# Fitting a minibinder to a CesT family chaperone

How can a small protein cover a hydrophobic surface while also satisfying an exposed strand edge and the charges along a neighbouring helix? This is the problem posed by a site on the Tir chaperone protein (CesT) family protein from Succinivibrio dextrinosolvens. Every structure here is predicted, and every binding outcome is inferred from those structures rather than measured.

Target sequence: MENLKYQEYLQLLGKNLGLDLSFDENNVCEILVNSNDVVDIVANPDDHNLILSSVIAPDLPDPVSYSVIIDILDLALGPVLTRGGNCPVVGRDPENGMLVLYQVCTEAFIDNGFLPDIFMDFFKFKLSISQHLEKNAAKESSDKPAWIVTA

Starting minibinder, 80 residues: RPFFSAQANQSPERDENGNKPTYVIEFSDEFLLALLALALLEAGGIDEDDEEERAEYHRLMAEMAREDPLFARMYRRYLR

In silico complex, binder last:
């Protein structure tokens, strides 16, 4: 019963993407986008939610500059200010150092919305963060940030 | 015509090694540019003083919205 509802959510998304999507035995549906970007869709029927998850940056600089950290924090707040609850969250996985975007979507959020829109908004936000980080990485290709390299 | 393609493994069943099916989406460069343009406008990242640049981004997005229903829904929500 609970799994049928989540299958119906996924079928709606699939219809809008032109795919016959299904969850595997672990309740995961994995989509590869443009050869490099993986988006995982995880059903948690017992918790009444669905999770979108994607790695934004597998290799952050070590050490990460404070300006990059501030940029990430600023970008992460935007969805909260404009969209409210069930917003995507940015975090760093401490086991591997990867920057991860994830969004916990309650059944109410999905039911009041439209899962294909939620998916596309998630992917769009992922792209914007990735592009911003690539742009800042190009600026900081020197050994030190320009504002630190003073006498 | 579609600005992306999508395909799936022919079977939803996992293979003999336990690997789950992989689904693939390829968004066109035009679609990705439209998505990024929309994200930049939503974030206020376009130079407000460059009215010509803003108008060009809106033109690009309006054209994509006429061609793709998913993009059209996102763009309409932004315009509200």
């Amino acid at each position: 019963m609970e799994n049928l509802k989540y299958q119906e959510y996924l079928q709606l998304l699939g219809k809008n993407l032109g795919l016959d999507l299904s969850f595997d035995e672990n309740n995961v549906c994995e989509i590869l986008v443009n050869s490099n970007d993986v988006v995982d869709i995880v059903a948690n029927p017992d918790d009444h939610n669905l999770i979108l998850s994607s790695v934004i940056a597998p290799d952050l600089p070590d050490p990460v500059s404070y300006s990059v950290i501030i940029d990430i924090l600023d970008l992460a707040l935007g969805p909260v200010l404009t969209r409210g609850g069930n917003c995507p969250v940015v975090g760093r996985d401490p086991e591997n150092g990867m920057l991860v975007l994830y969004q916990v979507c309650t059944e109410a959020f999905i039911d009041n919305g439209f899962l294909p829109d939620i998916f596309m908004d998630f992917f769009k936000f992922k792209l914007s963060i990735s592009q911003h980080l690539e742009k800042n990485a190009a600026k900081e290709s020197s050994d030190k940030p320009a504002w630190i390299v003073t006498a | 015509r579609p600005f992306f393609s999508a395909q799936a493994n022919q079977s939803p069943e996992r293979d003999e090694n336990g690997n789950k099916p992989t689904y693939v989406i390829e968004f066109s460069d035009e679609f990705l540019l439209a998505l990024l343009a929309l994200a930049l406008l939503e974030a206020g990242g376009i130079d407000e003083d460059d009215e010509e640049e803003r108008a060009e981004y809106h033109r690009l997005m309006a054209e994509m919205a006429r061609e793709d229903p998913l993009f059209a829904r996102m763009y309409r929500r932004y315009l509200r």

Initially, the binder's second strand, carrying Tyr23, Ile25 and Phe27, pairs with the target strand around Leu32. Its first and third helices meet the target helix bearing Asp117, Met120 and Lys124. Each trial modifies the template, meaning the best design so far. Residues belong to the binder unless assigned to the target.

## Trial 1: p.Leu38Tyr + p.Leu70Ile

Problem: Which direction does predicted binding move with p.Leu38Tyr + p.Leu70Ile?

Solution: Sharply downward. In the template, first-helix Leu38 rests against target Lys124, and third-helix Leu70 against target Asn16 and Pro116. The variant cannot be placed reliably, so neither replacement can be singled out, and both are discarded.

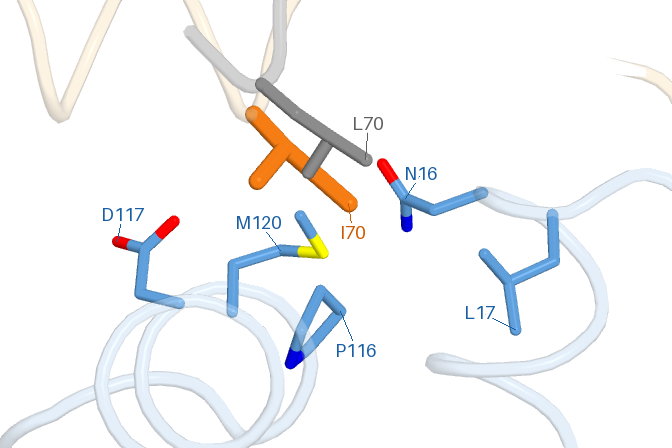
Replacement p.Leu70Ile near target Asn16 and Pro116, with the old side chain gray, the new one orange and target residues blue. The close-ups each come from a single predicted structure, whose polar contacts are dashed; the text counts only contacts that most of the models share.

## Trial 2: p.Ala6Ile + p.Pro12Tyr + p.Lys20Ile + p.Leu36Tyr

Problem: Is p.Ala6Ile + p.Pro12Tyr + p.Lys20Ile + p.Leu36Tyr harmful or helpful to the modelled complex?

Solution: Neither; roughly neutral. First-helix Tyr36 keeps leucine's contact with target Gln131 but loses target Leu127. Ile6 leaves target Leu19, neither loop replacement engages, and the binder shifts. These losses do not explain the tolerance. The template stays.

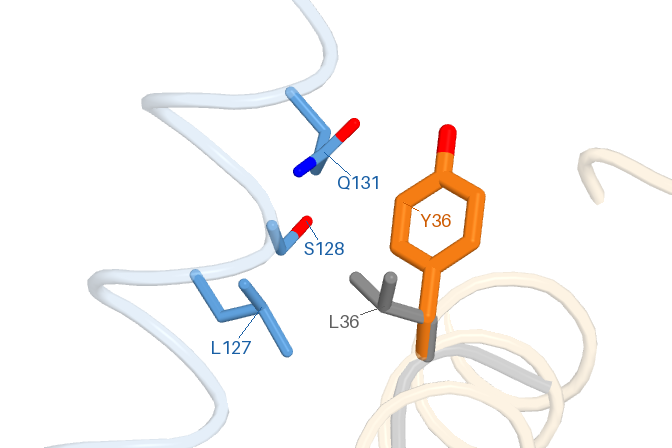
Replacement p.Leu36Tyr beside target Leu127, Ser128 and Gln131.

## Trial 3: p.Leu32Trp + p.Leu38Asn

Problem: How would you characterise the impact of p.Leu32Trp + p.Leu38Asn on the bound state?

Solution: The predicted bound state is greatly destabilised, with no dependable arrangement. The original first-helix leucines cover target Phe123 and Lys124. Tryptophan may crowd the former, while polar asparagine may suit the latter's hydrocarbon stem poorly. Both leucines stay.

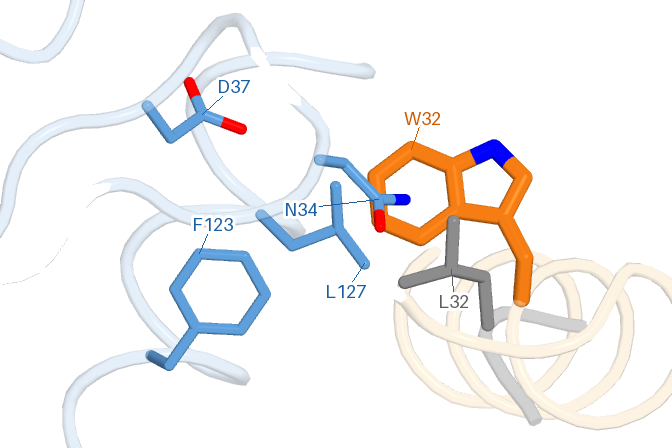
Replacement p.Leu32Trp near target Phe123 and Leu127.

## Trial 4: p.Leu35Lys + p.Glu42Ala

Problem: Would one anticipate the p.Leu35Lys + p.Glu42Ala variant to bind less well than the template?

Solution: Yes, much weaker binding is predicted. Leu35 nestles among target Met120, Phe123, Lys124 and Leu127, and Glu42 forms a salt bridge with that lysine. No credible complex emerges, plausibly because the pair buries a charge while removing an attraction. Neither is kept.

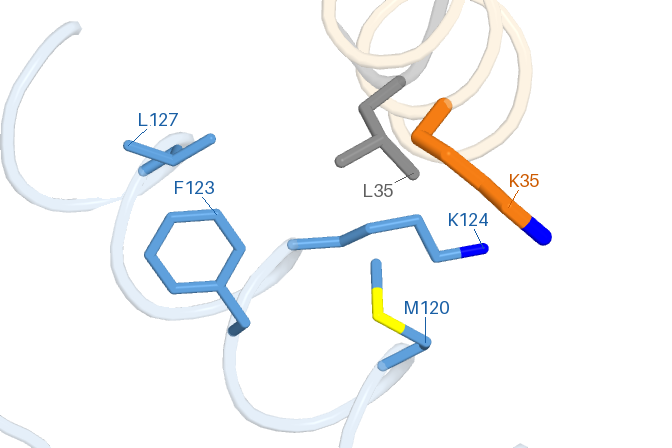
Replacement p.Leu35Lys among target Met120, Phe123, Lys124 and Leu127.

## Trial 5: p.Leu36Val + p.Leu38Phe

Problem: Can you tell whether p.Leu36Val + p.Leu38Phe improves or worsens predicted binding?

Solution: It worsens it. Phe38 still meets target Lys124, but the shorter Val36 loses target Leu127, and Arg73 no longer lies against target Asp117. Thinner packing may be responsible. The template stands.

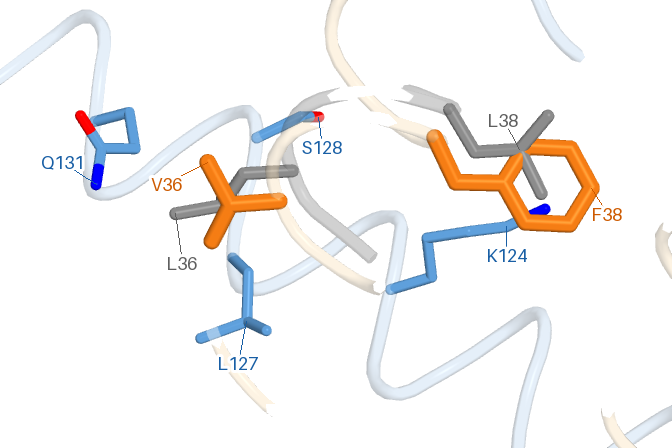
Replacements p.Leu36Val + p.Leu38Phe with target Lys124, Leu127 and Gln131.

## Trial 6: p.Ala8Leu + p.Pro21Arg + p.Leu36Asn + p.Glu42Tyr

Problem: Does binding survive p.Ala8Leu + p.Pro21Arg + p.Leu36Asn + p.Glu42Tyr intact?

Solution: No, it is predicted to weaken severely, leaving the binder's position uncertain. Loop residues Ala8 and Pro21 only graze the target, so losing Leu36's hydrophobic contact and Glu42's salt bridge seems the likelier cause. All four are dropped.

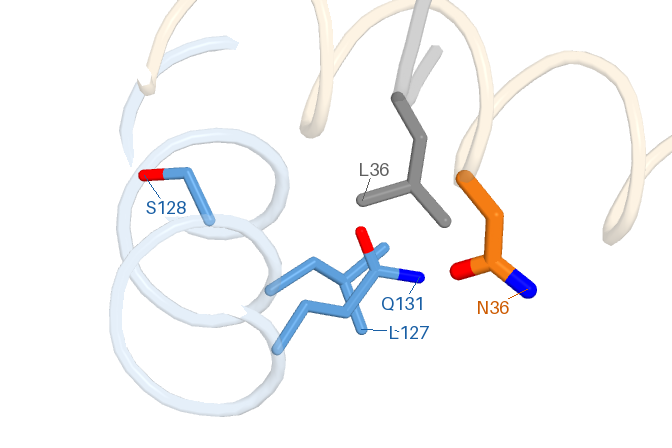
Replacement p.Leu36Asn beside target Leu127, Ser128 and Gln131.

## Trial 7: p.Leu33Glu + p.Leu36Glu + p.Asp68Glu + p.Leu70Ile

Problem: Which way does predicted binding move with p.Leu33Glu + p.Leu36Glu + p.Asp68Glu + p.Leu70Ile?

Solution: Downward. Glu36 keeps leucine's partners, and positions 33 and 68 remain off the interface. However, the binder shifts: Ile70 moves to target Leu17, Ala6 and Tyr23 lose target Leu19, and Glu42 approaches target Asp121, probably a repulsive pairing. Nothing carries forward.

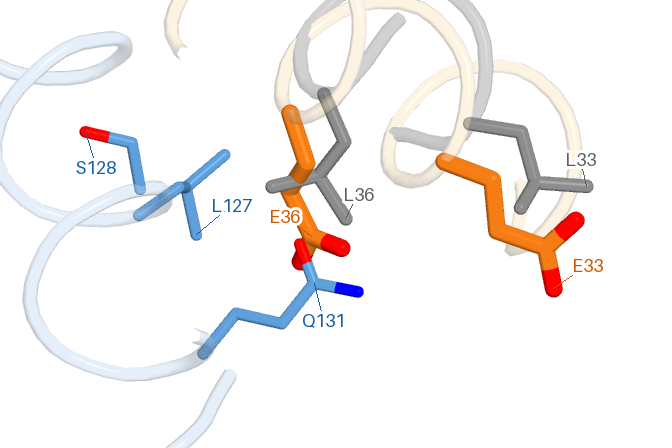
Replacements p.Leu36Glu + p.Leu33Glu with target Leu127 and Gln131.

## Trial 8: p.Arg14Ser + p.Leu35Phe

Problem: Is p.Arg14Ser + p.Leu35Phe harmful or helpful to the complex?

Solution: Very harmful, in the prediction. Loop position 14 has no lasting contact either way, and Phe35 touches the same residues as leucine, so the contacts offer no explanation. A rigid ring may simply fit this hollow badly. The template is unchanged.

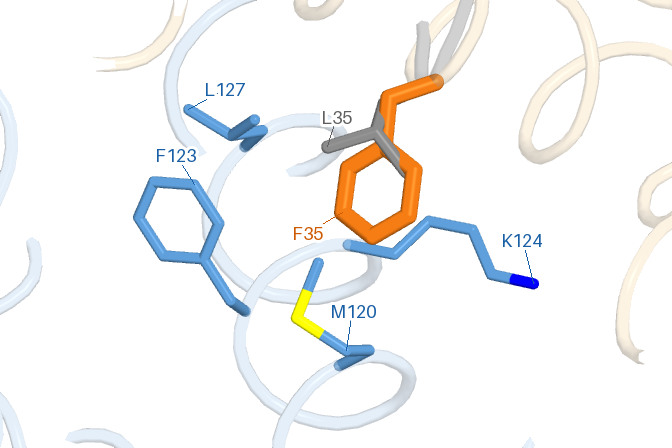
Replacement p.Leu35Phe among target Met120, Phe123, Lys124 and Leu127.

## Trial 9: p.Lys20Ser + p.Tyr23Leu

Problem: How would you characterise the effect of p.Lys20Ser + p.Tyr23Leu on the bound state?

Solution: The modelled bound state is destabilised. Tyr23 spans target Leu19, Leu21, Cys29 and Ile31 and hydrogen-bonds to target Ser22. Of these, leucine retains only target Leu21, and it also loses a backbone bond to target Glu30. That probably matters more than losing Lys20's glancing contact. Both replacements are dropped.

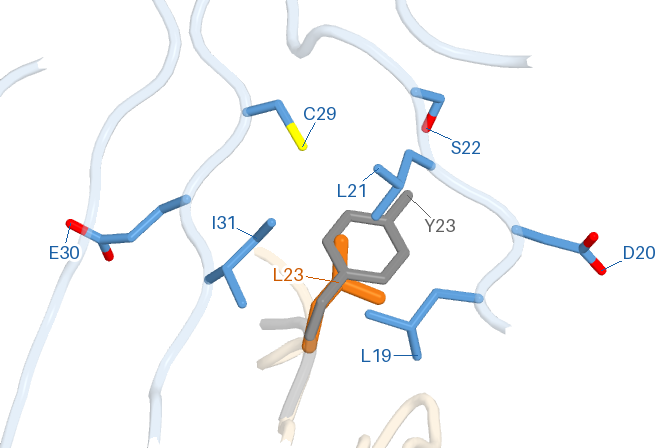
Replacement p.Tyr23Leu near target Leu21, Ser22, Cys29 and Ile31.

## Trial 10: p.Phe27Val + p.Leu38Asp + p.Arg73Phe + p.Arg77Asn

Problem: Would one anticipate weaker binding from p.Phe27Val + p.Leu38Asp + p.Arg73Phe + p.Arg77Asn?

Solution: Yes, far weaker binding is expected, with no trustworthy placement. Phe27 links target Val33 on the strand to target Met120 and Phe123 on the helix, while the arginines pair with target Asp117 and Asp121. The variant removes that ring, both positive charges and hydrophobic Leu38 together, obscuring their separate costs. It is set aside.

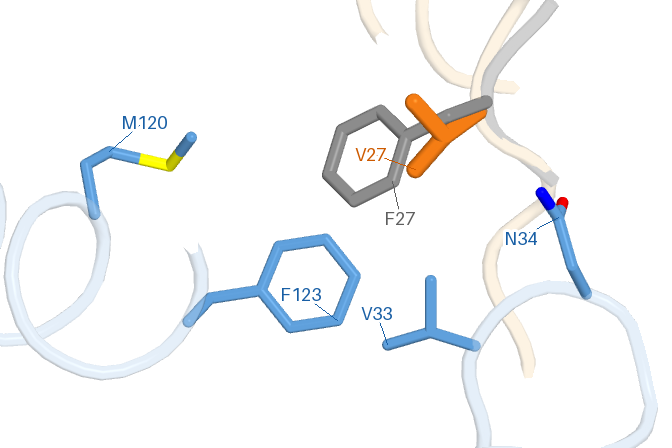
Replacement p.Phe27Val with target Val33, Met120 and Phe123.

## Trial 11: p.Tyr23Phe + p.Ile25Tyr

Problem: Does p.Tyr23Phe + p.Ile25Tyr improve or worsen predicted binding?

Solution: It worsens it. Strand pairing persists, but Phe23 lacks the hydroxyl for bonding to target Ser22, Tyr25 loses isoleucine's contact with target Ile31, and Glu26 releases target Ser35. Backbone pairing alone appears insufficient, and the template stays.

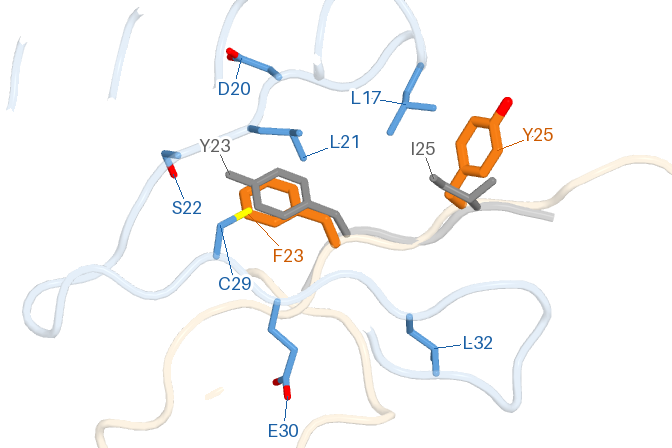
Replacements p.Tyr23Phe + p.Ile25Tyr near target Leu17, Leu21 and Ser22.

## Trial 12: p.Ala8Ser + p.Leu36Phe + p.Arg73Glu + p.Arg77Lys

Problem: Does binding survive p.Ala8Ser + p.Leu36Phe + p.Arg73Glu + p.Arg77Lys intact?

Solution: No, computed binding weakens. Ser8 remains peripheral, and Phe36 trades target Leu127 for target Trp147. Charge is the likelier trouble: where the arginines form salt bridges, Glu73 faces the equally negative target Asp117, which Lys77 hardly reaches. None is retained.

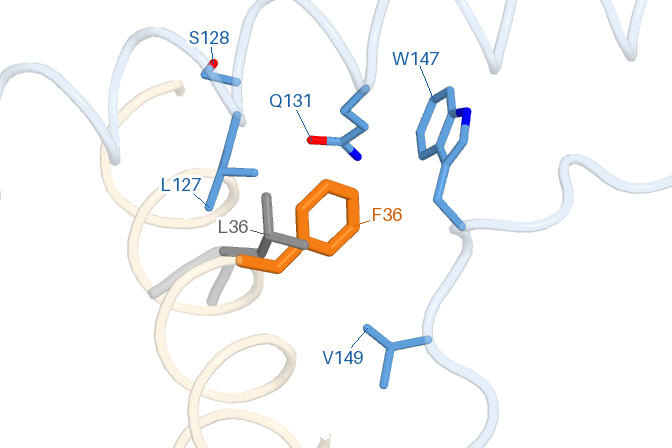
Replacement p.Leu36Phe with target Leu127, Gln131 and Trp147.

## Trial 13: p.Ala6Leu + p.Tyr23Trp

Problem: Which direction does predicted binding move with p.Ala6Leu + p.Tyr23Trp?

Solution: Downward. Trp23 preserves much of tyrosine's packing but not its hydrogen bonds to target Ser22, and both replaced positions lose target Leu19. Extra bulk apparently does not compensate, so the template stands.

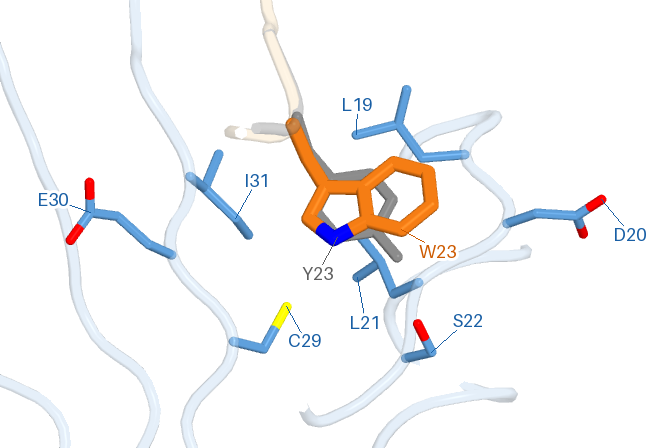
Replacement p.Tyr23Trp near target Leu19, Leu21 and Ser22.

## Trial 14: p.Ile46Val + p.Leu70Ile

Problem: Is p.Ile46Val + p.Leu70Ile harmful or helpful to the modelled complex?

Solution: Helpful. Ile70 keeps target Pro116 and exchanges target Asn16 for target Asp117 and Met120, while Met74 gains target Asp121. The third helix may therefore sit more snugly. Loop position 46 stays off the interface but could act indirectly. Because Ile70 also appears in the weaker predictions of trials 1 and 7, its companions seem to matter. Both replacements enter the template.

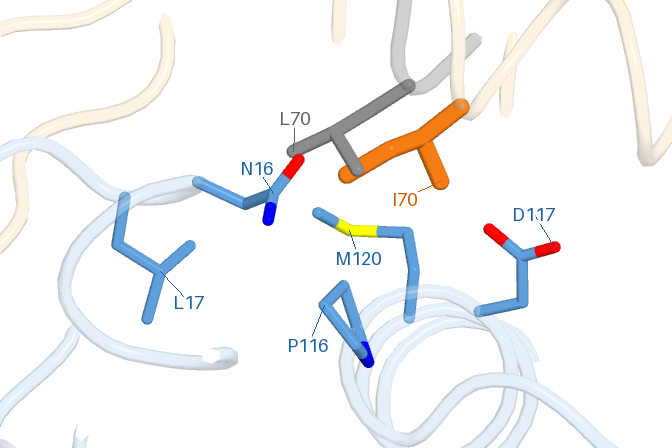
Replacement p.Leu70Ile beside target Pro116, Asp117 and Met120.

## Trial 15: p.Phe4Ile + p.Glu13Arg + p.Ile25Leu + p.Leu32Arg

Problem: How would you characterise the impact of p.Phe4Ile + p.Glu13Arg + p.Ile25Leu + p.Leu32Arg on the bound state?

Solution: The predicted bound state is stabilised. Leu25 preserves strand pairing and trades target Leu19 for target Val33 and Phe119, perhaps reaching deeper because it branches farther from the backbone. Arg32 leaves target Phe123 but lies along target Asn34 and Leu127, as its long stem allows. Ile4 loses target Leu17, and Arg13 has no steady partner. No single contribution is isolated, and all four join the template.

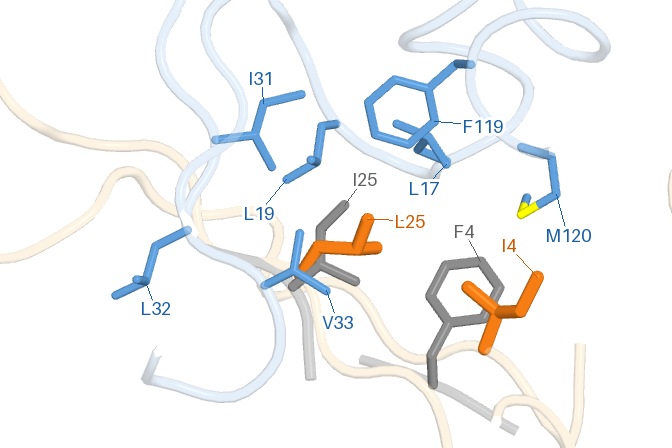
Replacements p.Ile25Leu + p.Phe4Ile with target Leu17, Val33, Phe119 and Met120.

## Trial 16: p.Gly45Leu + p.Tyr57Ala

Problem: Would one anticipate the p.Gly45Leu + p.Tyr57Ala variant to bind less well than the template?

Solution: No, comparable binding is predicted. Neither original residue engages the target. Now loop Leu45 brushes target Leu75, and second-helix Ala57 meets target Trp147, as do Leu33 and Leu36. Leu36 also loses target Leu127, possibly offsetting the gains. The pair is not adopted.

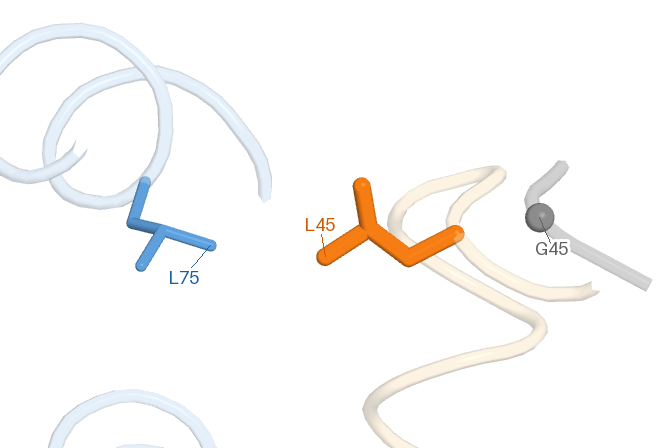
Replacement p.Gly45Leu near target Leu75.

## Trial 17: p.Phe3Pro + p.Pro21Arg

Problem: Can you tell whether p.Phe3Pro + p.Pro21Arg improves or worsens predicted binding?

Solution: It worsens it. Neither loop position grips the target before or after, although Arg21 skims target Ser22 and Glu30. Elsewhere, Tyr23 loses a hydrogen bond to the backbone of target Asp20, and Leu25 loses target Phe119. Proline restricts the backbone, so adding or removing it may disturb the adjoining strands. The template stays.

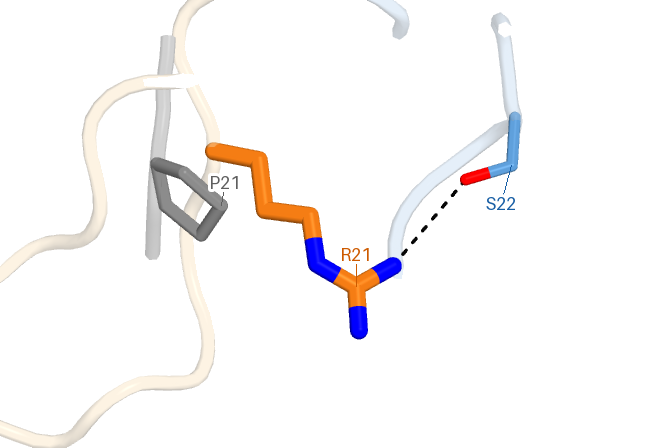
Replacement p.Pro21Arg near target Ser22.

## Trial 18: p.Tyr23Thr + p.Leu25Tyr + p.Glu26Ser + p.Glu42Asp

Problem: Does binding survive p.Tyr23Thr + p.Leu25Tyr + p.Glu26Ser + p.Glu42Asp intact?

Solution: No, predicted binding weakens greatly, and no reliable complex is found. Threonine removes Tyr23's ring, and tyrosine may overfill Leu25's space. Shorter side chains may also miss Glu26's hydrogen bond to target Asn34 and Glu42's salt bridges to target Arg83 and Lys124. All four are discarded.

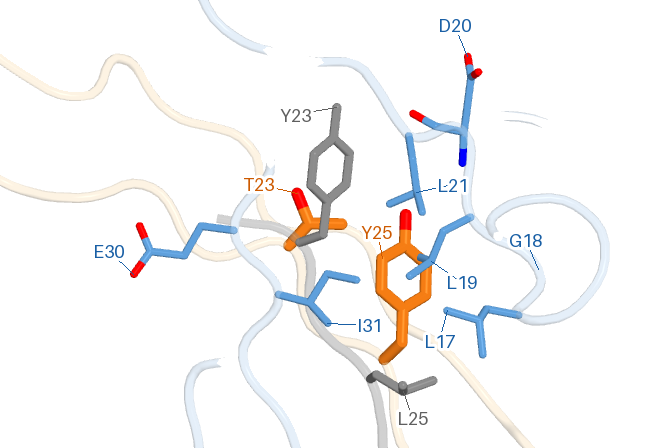
Replacements p.Leu25Tyr + p.Tyr23Thr, laid onto the template's pose, with target Leu17, Leu21 and Ile31.

## The resulting design

The best design overall comes from trial 15 and carries p.Phe4Ile + p.Glu13Arg + p.Ile25Leu + p.Leu32Arg + p.Ile46Val + p.Leu70Ile. It is predicted to bind far better than the start, with a confidently modelled interface.

Final sequence: RPFISAQANQSPRRDENGNKPTYVLEFSDEFRLALLALALLEAGGVDEDDEEERAEYHRLMAEMAREDPIFARMYRRYLR

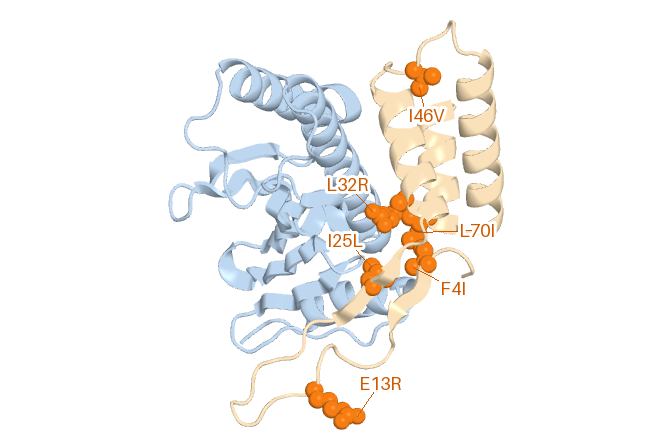
The whole final complex, with the target pale blue, the binder pale orange and side chains that differ from the start as orange spheres.

## What this target wants

Along the strand edge, the predictions favor backbone pairing with target Glu30, Leu32 and Asn34, supported by closely fitted side chains. Tyr23 supplies both a ring and a hydroxyl, Leu25 reaches target Val33 and Phe119, and aromatic Phe27 spans the target's strand and helix.

Against that helix, they favor aliphatic side chains, with leucine at 35, 36 and 38 and, in this background, isoleucine at 70. Complementary charges surround these: Glu42 faces target Arg83 and Lys124, while Arg73 and Arg77 face target Asp117 and Asp121. Position 32 accepts arginine, and 36 can tolerate tyrosine.

The predictions disfavor designs that put lysine or phenylalanine at 35, replace Tyr23 or Leu38, put tyrosine at 25, or give up the salt bridges. Because every trial combines replacements, each of these preferences remains an inference.